Biochemist: What are we starting from?

Structural biologist: The target is an ANAPC4_WD40 domain-containing protein from Strongyloidea, possibly just one domain of it: MEKIFAWSPCSGWLCLASQVQAAVQINFFTHKGARLESVVVQRKGTVSTLAWHPSSVIVIVGWSEGLLTAISPEKNEEITVEEELKSNVKFLLFSDDGKCLWAVLEDGNCNLYSFTTNNSMEKIGQANVGDNPTAFCKRLNL

The starting minibinder is: SESEELSRLLRSMSSSKVLKAIGIDESDISEEEEEDIVLAFAALLKEKNPFIKGEPDFSDEFEEVLEKVAKSKILEKLEKYVEELQ

Structure prediction before any mutation:
Amino acid sequence: MEKIFAWSPCSGWLCLASQVQAAVQINFFTHKGARLESVVVQRKGTVSTLAWHPSSVIVIVGWSEGLLTAISPEKNEEITVEEELKSNVKFLLFSDDGKCLWAVLEDGNCNLYSFTTNNSMEKIGQANVGDNPTAFCKRLNL
Amino acid sequence: SESEELSRLLRSMSSSKVLKAIGIDESDISEEEEEDIVLAFAALLKEKNPFIKGEPDFSDEFEEVLEKVAKSKILEKLEKYVEELQ
């Protein structure tokens, strides 16, 4: 029953993904810790990682099944932004300016996406970092 | 640098890593207790790393969670772990 969580650096909101019955439930809490009951995401699968956008209230959810979704809790919206990754999404990292997102996969492949705050993501690059994705994240100053 | 440390602390965390670090077996706690521990840990990280200026007091709901965790002495273990992450 592993829970995955992260704080937004710009808003202080907390995103918490937990297993509830046969689904993942993703809940949000304000910067004071009050639960947002109107914004609840449920989806079958397993969440492996979260990454908040550095300057917007948008979180990218990385799924073990190779799916990426984007949630805008202020708008109560969830969309699928990538669905055909071949491996577990191990790490997600936004650039400091929020214009790029790295998705580091367990198989050593890394995808680079351009990102805008209207939830538009476009794959613009790919690299293979071998068997040590953690070392790759350290080189990106993570 | 402070930016690098904040980035590490803001990356997603797992409850399994937190529980292991404070010496608690997942089989010994309920789902609700695990959530309380996660929320308390998140609150302590935020308190030690305030990146939103002028943060007000925590909500009544969060304060209740911190009180529950404090009664079980788990809060002291979480505080120690947060200090180790600094």

Every structure and outcome here is a model's prediction, with no binding measurements behind it.

Biochemist: How does the binder sit?

Structural biologist: Its M13 and S15 pair backbone to backbone with the target's F5 and K3. Its third helix covers target residues F5, W7, L14, L16 and F29, while binder S59 and F62 meet the target loop around K32.

Biochemist: Suppose we swap D to Q at position 57, a binder loop residue that grazes the target's K32. Is that an upgrade?

Structural biologist: No, the prediction is more of a wash. Q57 finds no lasting contact, and the aspartate had little to lose. The parent sequence stays.

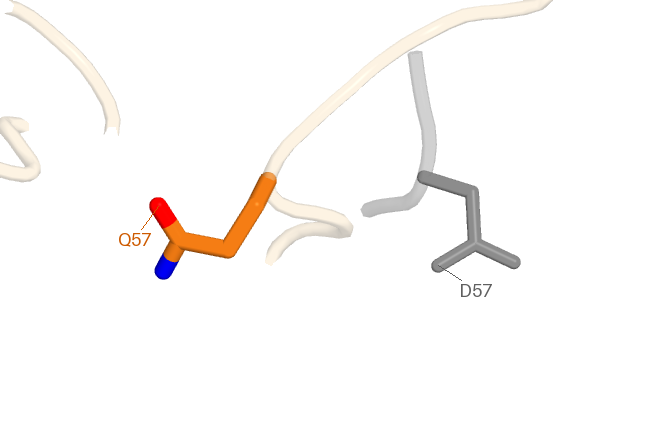
D to Q at position 57, with the old binder overlaid on the new pose and no target residue near enough to draw; close-ups show old side chains gray, new ones orange and target residues blue. Throughout, dashed lines are the polar contacts of just the one model drawn; some don't hold up in repeat predictions, and the text doesn't count them.

Biochemist: Binder S12, in a loop, hydrogen-bonds to the target's T49 and L50 backbone. What happens to affinity with S to T at position 12?

Structural biologist: Predicted affinity holds steady, so we keep serine. Threonine retains only the L50 bond, suggesting that the T49 bond matters little.

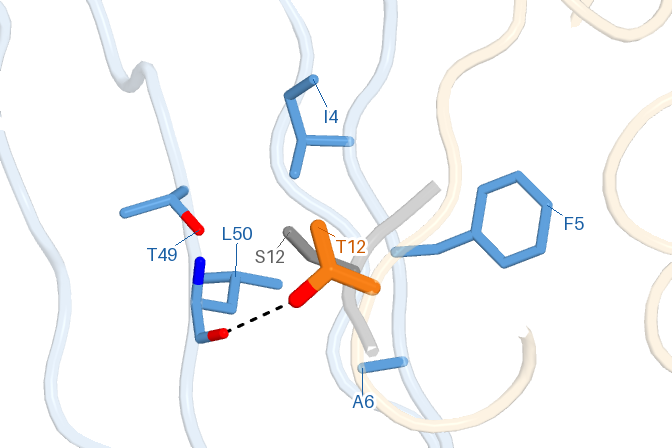
S to T at position 12, with target F5, T49 and L50.

Biochemist: In the third helix, K46 lies against the target's W7. Is binding enhanced by K to M at position 46?

Structural biologist: No, it is predicted to be diminished. Methionine rests on target H31 instead. Lysine's long chain and charged tip may suit the tryptophan ring better, and we keep it.

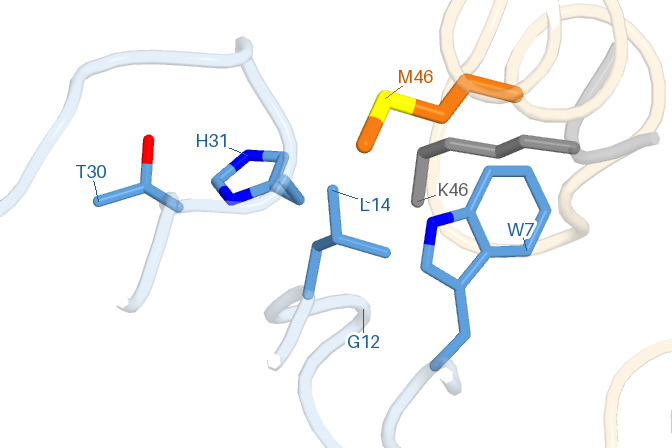
K to M at position 46, with target W7, L14 and H31.

Biochemist: F62, in the fourth helix, touches target W7, K32 and G33. With F to M at position 62 as the only difference, does binding remain the same?

Structural biologist: No, it is expected to increase, and this mutant becomes the parent sequence. M62 touches only G33, but binder L45 now reaches W7 and F58 reaches K32. A flexible side chain perhaps lets its neighbours settle.

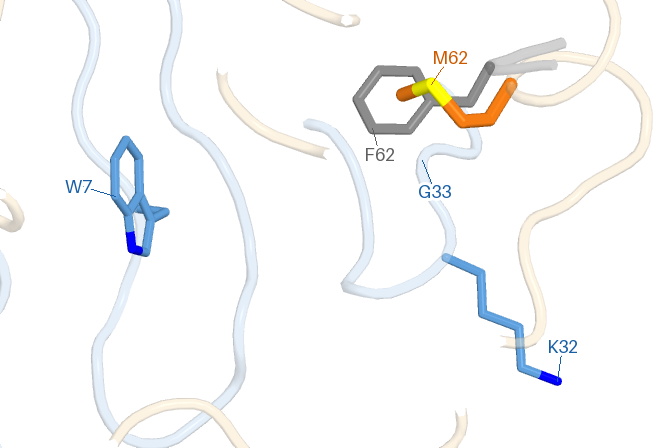
F to M at position 62, with target W7, K32 and G33.

Biochemist: E35, in the third helix, touches target L16 and forms a salt bridge with R35. How does E to Q at position 35 alter recognition?

Structural biologist: Modelled recognition worsens. Glutamine keeps the L16 contact but loses the salt bridge, which points to the charge as the useful feature. Glutamate stays.

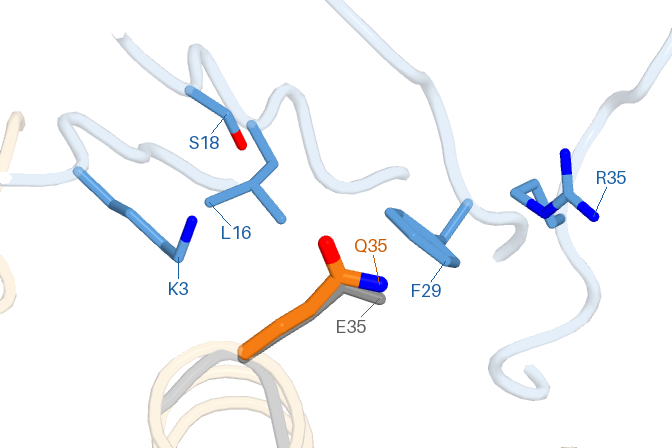
E to Q at position 35, with target L16, F29 and R35.

Biochemist: Suppose we try L to V at position 45, where the third helix now meets target W7. An upgrade?

Structural biologist: Yes, a predicted upgrade, and we carry it forward. Valine still touches W7, while binder S14 gains a hydrogen bond to target E2 and S12 loses its bond to T49. The shorter side chain may fit more easily, though the contacts don't settle why.

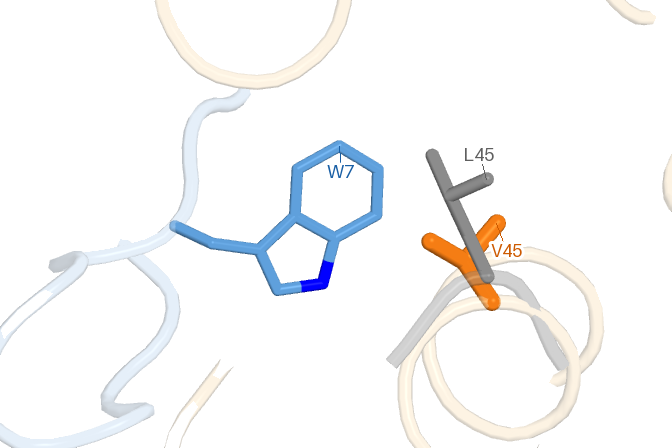
L to V at position 45, with target W7.

Biochemist: In the same helix, V38 rests on the target's F5. What does V to A at position 38 do to affinity?

Structural biologist: Computed affinity rises, and alanine joins the parent sequence. It touches both K3 and F5, binder L39 reaches target L16, and E31 and E34 hydrogen-bond to the target's M1 backbone. Less bulk probably lets the helix lie closer.

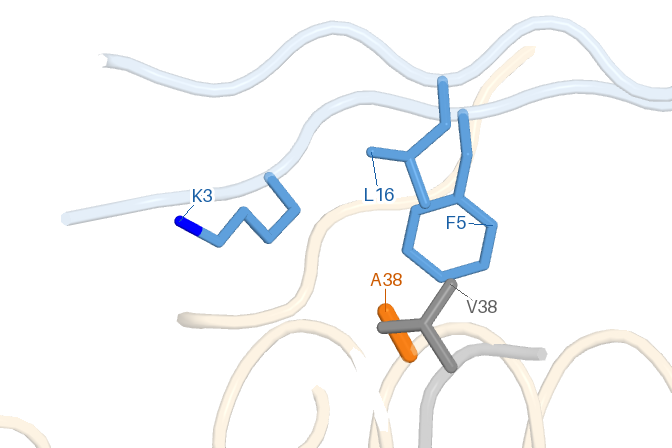
V to A at position 38, with target K3, F5 and L16.

Biochemist: Next come S to V at position 12, K to P at position 53 and D to E at position 57, all in loops. Here S12 only brushes the target, K53 has no stable contact, and D57 forms a salt bridge with target K32. Is binding enhanced?

Structural biologist: Yes, enhanced in the prediction, and all three are kept. V12 remains peripheral and E57 only skims K32, but P53 nestles against the target loop from P9 to G12. That new patch is a plausible reason, although no replacement is tested alone.

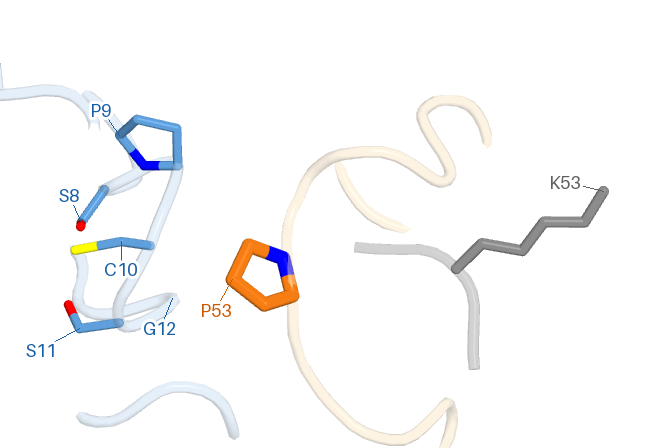
K to P at position 53, with target S8 through G12 and the old binder overlaid on the new pose.

Biochemist: E35 still pairs with target R35. With only E to K at position 35, does binding stay the same?

Structural biologist: No, it is predicted to decrease, so the parent sequence stands. Lysine merely brushes target K3, N27 and F29. The salt bridge is gone, and a positive charge near R35 and K3 is probably unwelcome.

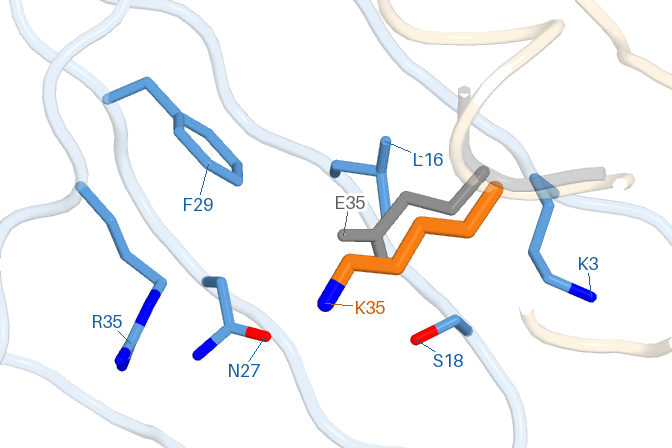
E to K at position 35, with target K3, N27, F29 and R35.

Biochemist: Its neighbour E34 touches target K3 and hydrogen-bonds to the M1 backbone. How does E to N at position 34 affect recognition?

Structural biologist: Predicted recognition is essentially unchanged, and we keep glutamate. Asparagine preserves both contacts, so this position seems not to need a charge.

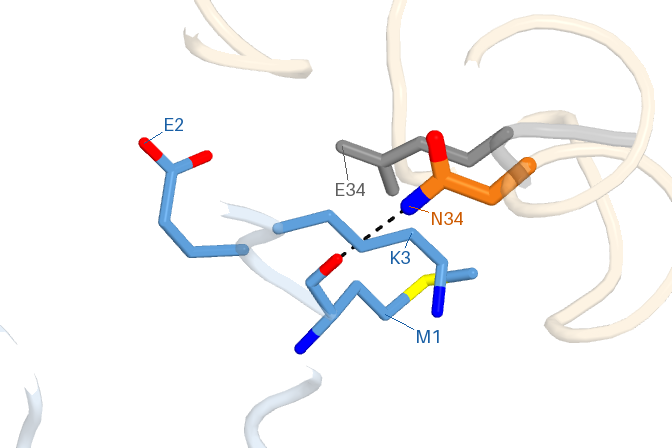
E to N at position 34, with target M1, E2 and K3.

Biochemist: Suppose we introduce G to R at position 54, a loop residue that grazes target H31. Is that an upgrade?

Structural biologist: No, a computed downgrade, so glycine stays. Arginine finds no steady partner. The contacts explain little, but the loop may need glycine's backbone freedom.

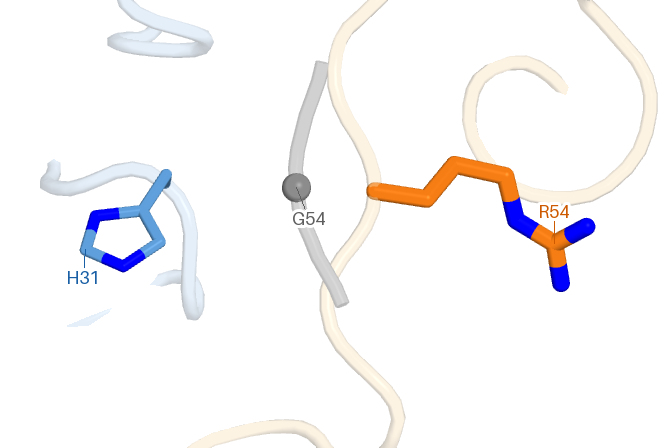
G to R at position 54, with target H31.

Biochemist: Consider L to Q at position 9, A to G at position 38 and L to I at position 39. L9, in the first helix, has no lasting target contact; A38 touches K3 and F5, and L39 touches L16 and F29. What happens to affinity?

Structural biologist: Predicted affinity falls sharply, and the mutant is dropped. The model cannot place it reliably, so its contacts are unknown. Glycine and branched isoleucine could unsettle the third helix, but the blame cannot be assigned.

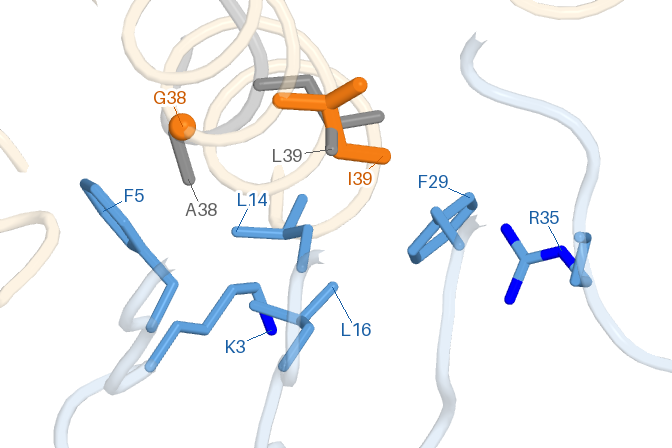
A to G at position 38 and L to I at position 39, with target K3, F5, L16 and F29.

Biochemist: E31, in the third helix, forms a salt bridge with target K3 and hydrogen-bonds to the M1 backbone. Does E to D at position 31 enhance binding?

Structural biologist: No, predicted binding is essentially unaltered. Aspartate makes both interactions, so either acid appears to serve. The parent sequence stays.

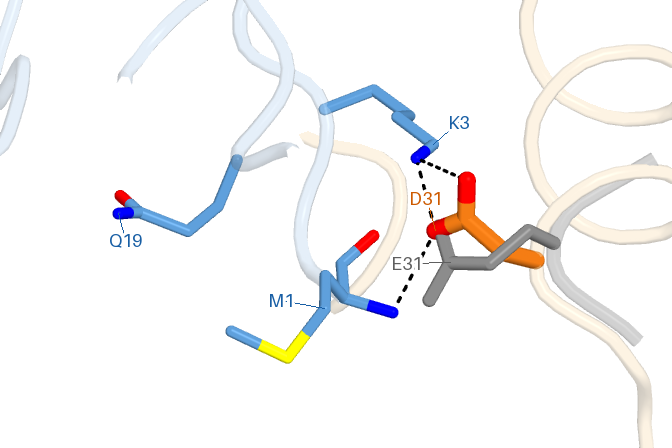
E to D at position 31, with target M1, K3 and Q19.

Biochemist: K46 now lies against target W7 and also hydrogen-bonds to the H31 backbone. With only K to S at position 46, does binding remain the same?

Structural biologist: No, it is expected to decrease greatly, and we keep lysine. Serine hardly reaches H31 and loses W7, presumably because it is too short. The binder's first helix also picks up contacts with target F91 and T134, hinting at a shifted pose.

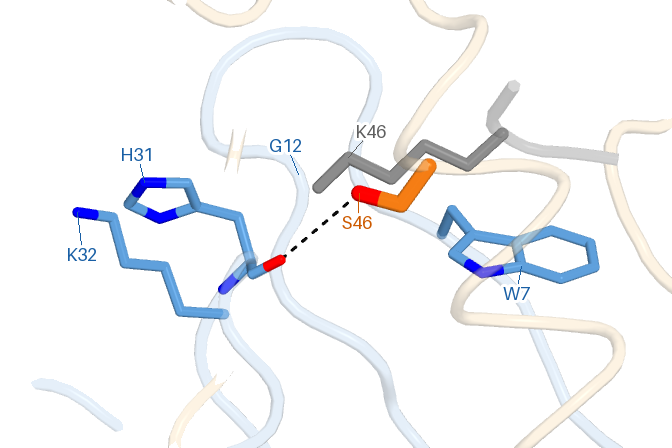
K to S at position 46, with target W7, H31 and K32.

Biochemist: How does E to A at position 35, the partner of target R35, alter recognition?

Structural biologist: Modelled recognition worsens greatly, so glutamate remains. Alanine just brushes target K3, and binder residues 34 and 38 lose their hold on it. As with glutamine and lysine, the missing salt bridge is the likely cause.

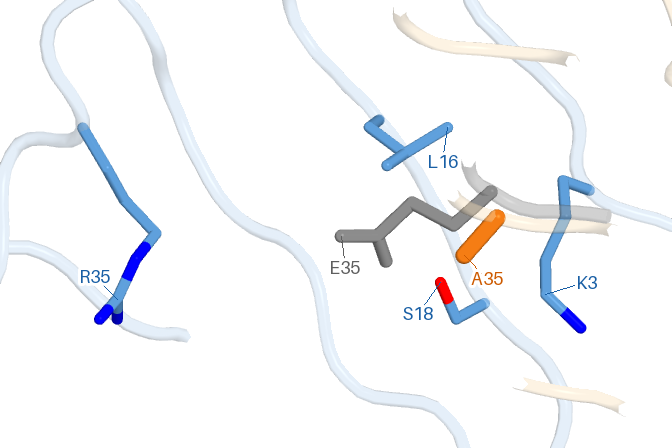
E to A at position 35, with target K3, L16 and R35.

Biochemist: Suppose we combine L to Y at position 9, K to H at position 46 and P to Y at position 53. L9 makes no steady contact, K46 holds target W7 and H31, and P53 covers P9 to G12. An upgrade?

Structural biologist: No, a large predicted downgrade, and none is kept. Y9 grazes target K138, H46 touches only H31, and Y53 only G12. Losing W7 echoes the other replacements at 46, but the three effects cannot be separated.

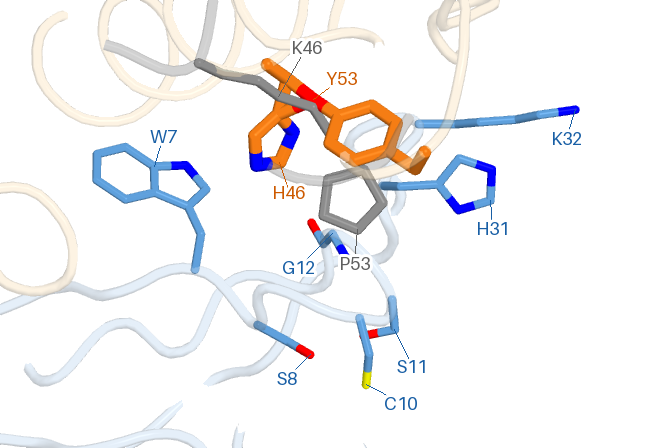
K to H at position 46 and P to Y at position 53, with target W7, G12 and H31.

Biochemist: What happens to affinity with L to M at position 9, where leucine has no stable target contact?

Structural biologist: Computed affinity holds steady, and leucine stays. Methionine also sits clear of the target, probably explaining the indifference.

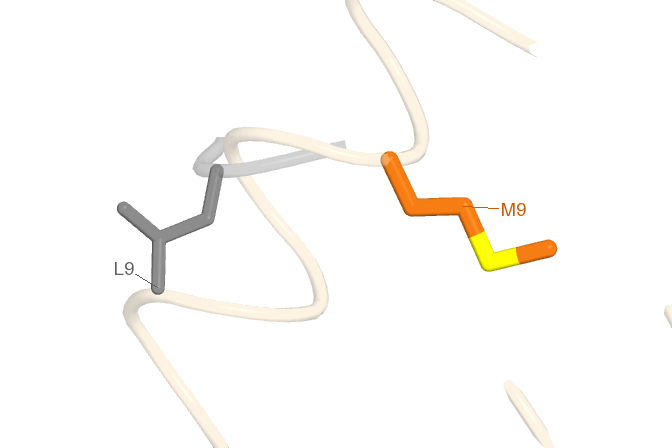
L to M at position 9, with the old binder overlaid on the new pose and no target residue near enough to draw.

Biochemist: Which design comes out best?

Structural biologist: The one carrying V12, A38, V45, P53, E57 and M62. It has a confidently modelled interface and is predicted to bind far better than the start: SESEELSRLLRVMSSSKVLKAIGIDESDISEEEEEDIALAFAALVKEKNPFIPGEPEFSDEMEEVLEKVAKSKILEKLEKYVEELQ

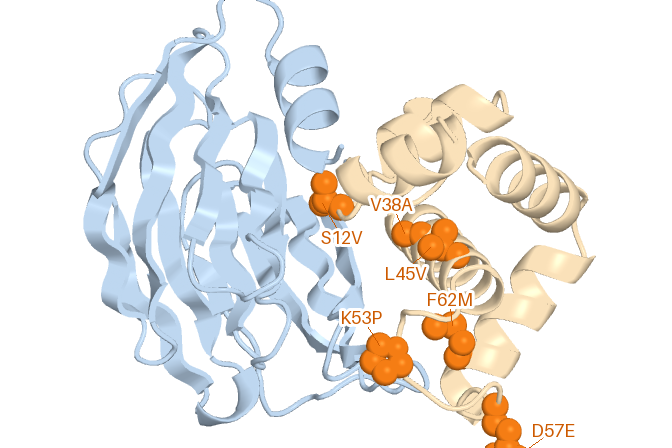
The final complex, with the target pale blue, the binder pale orange and side chains that differ from the start as orange spheres.

Biochemist: So what does this target want from a binder?

Structural biologist: The predictions favor backbone pairing from binder positions 13, 15 and 59, and a close-lying helix whose hydrophobic A38, L39, F41 and A42 cover the target's F5, W7, L14, L16 and F29. They favor glutamate at 35 for target R35, and lysine at 46 for W7 and the H31 backbone. Alanine at 38, valine at 45 and methionine at 62 beat bulkier residues, and proline at 53 appears to suit the target's P9 to G12 loop. Position 31 accepts either acid, and 34 tolerates asparagine. They argue against removing or reversing the charge at 35, replacing lysine at 46, putting arginine at 54, or combining glutamine at 9 with glycine at 38 and isoleucine at 39.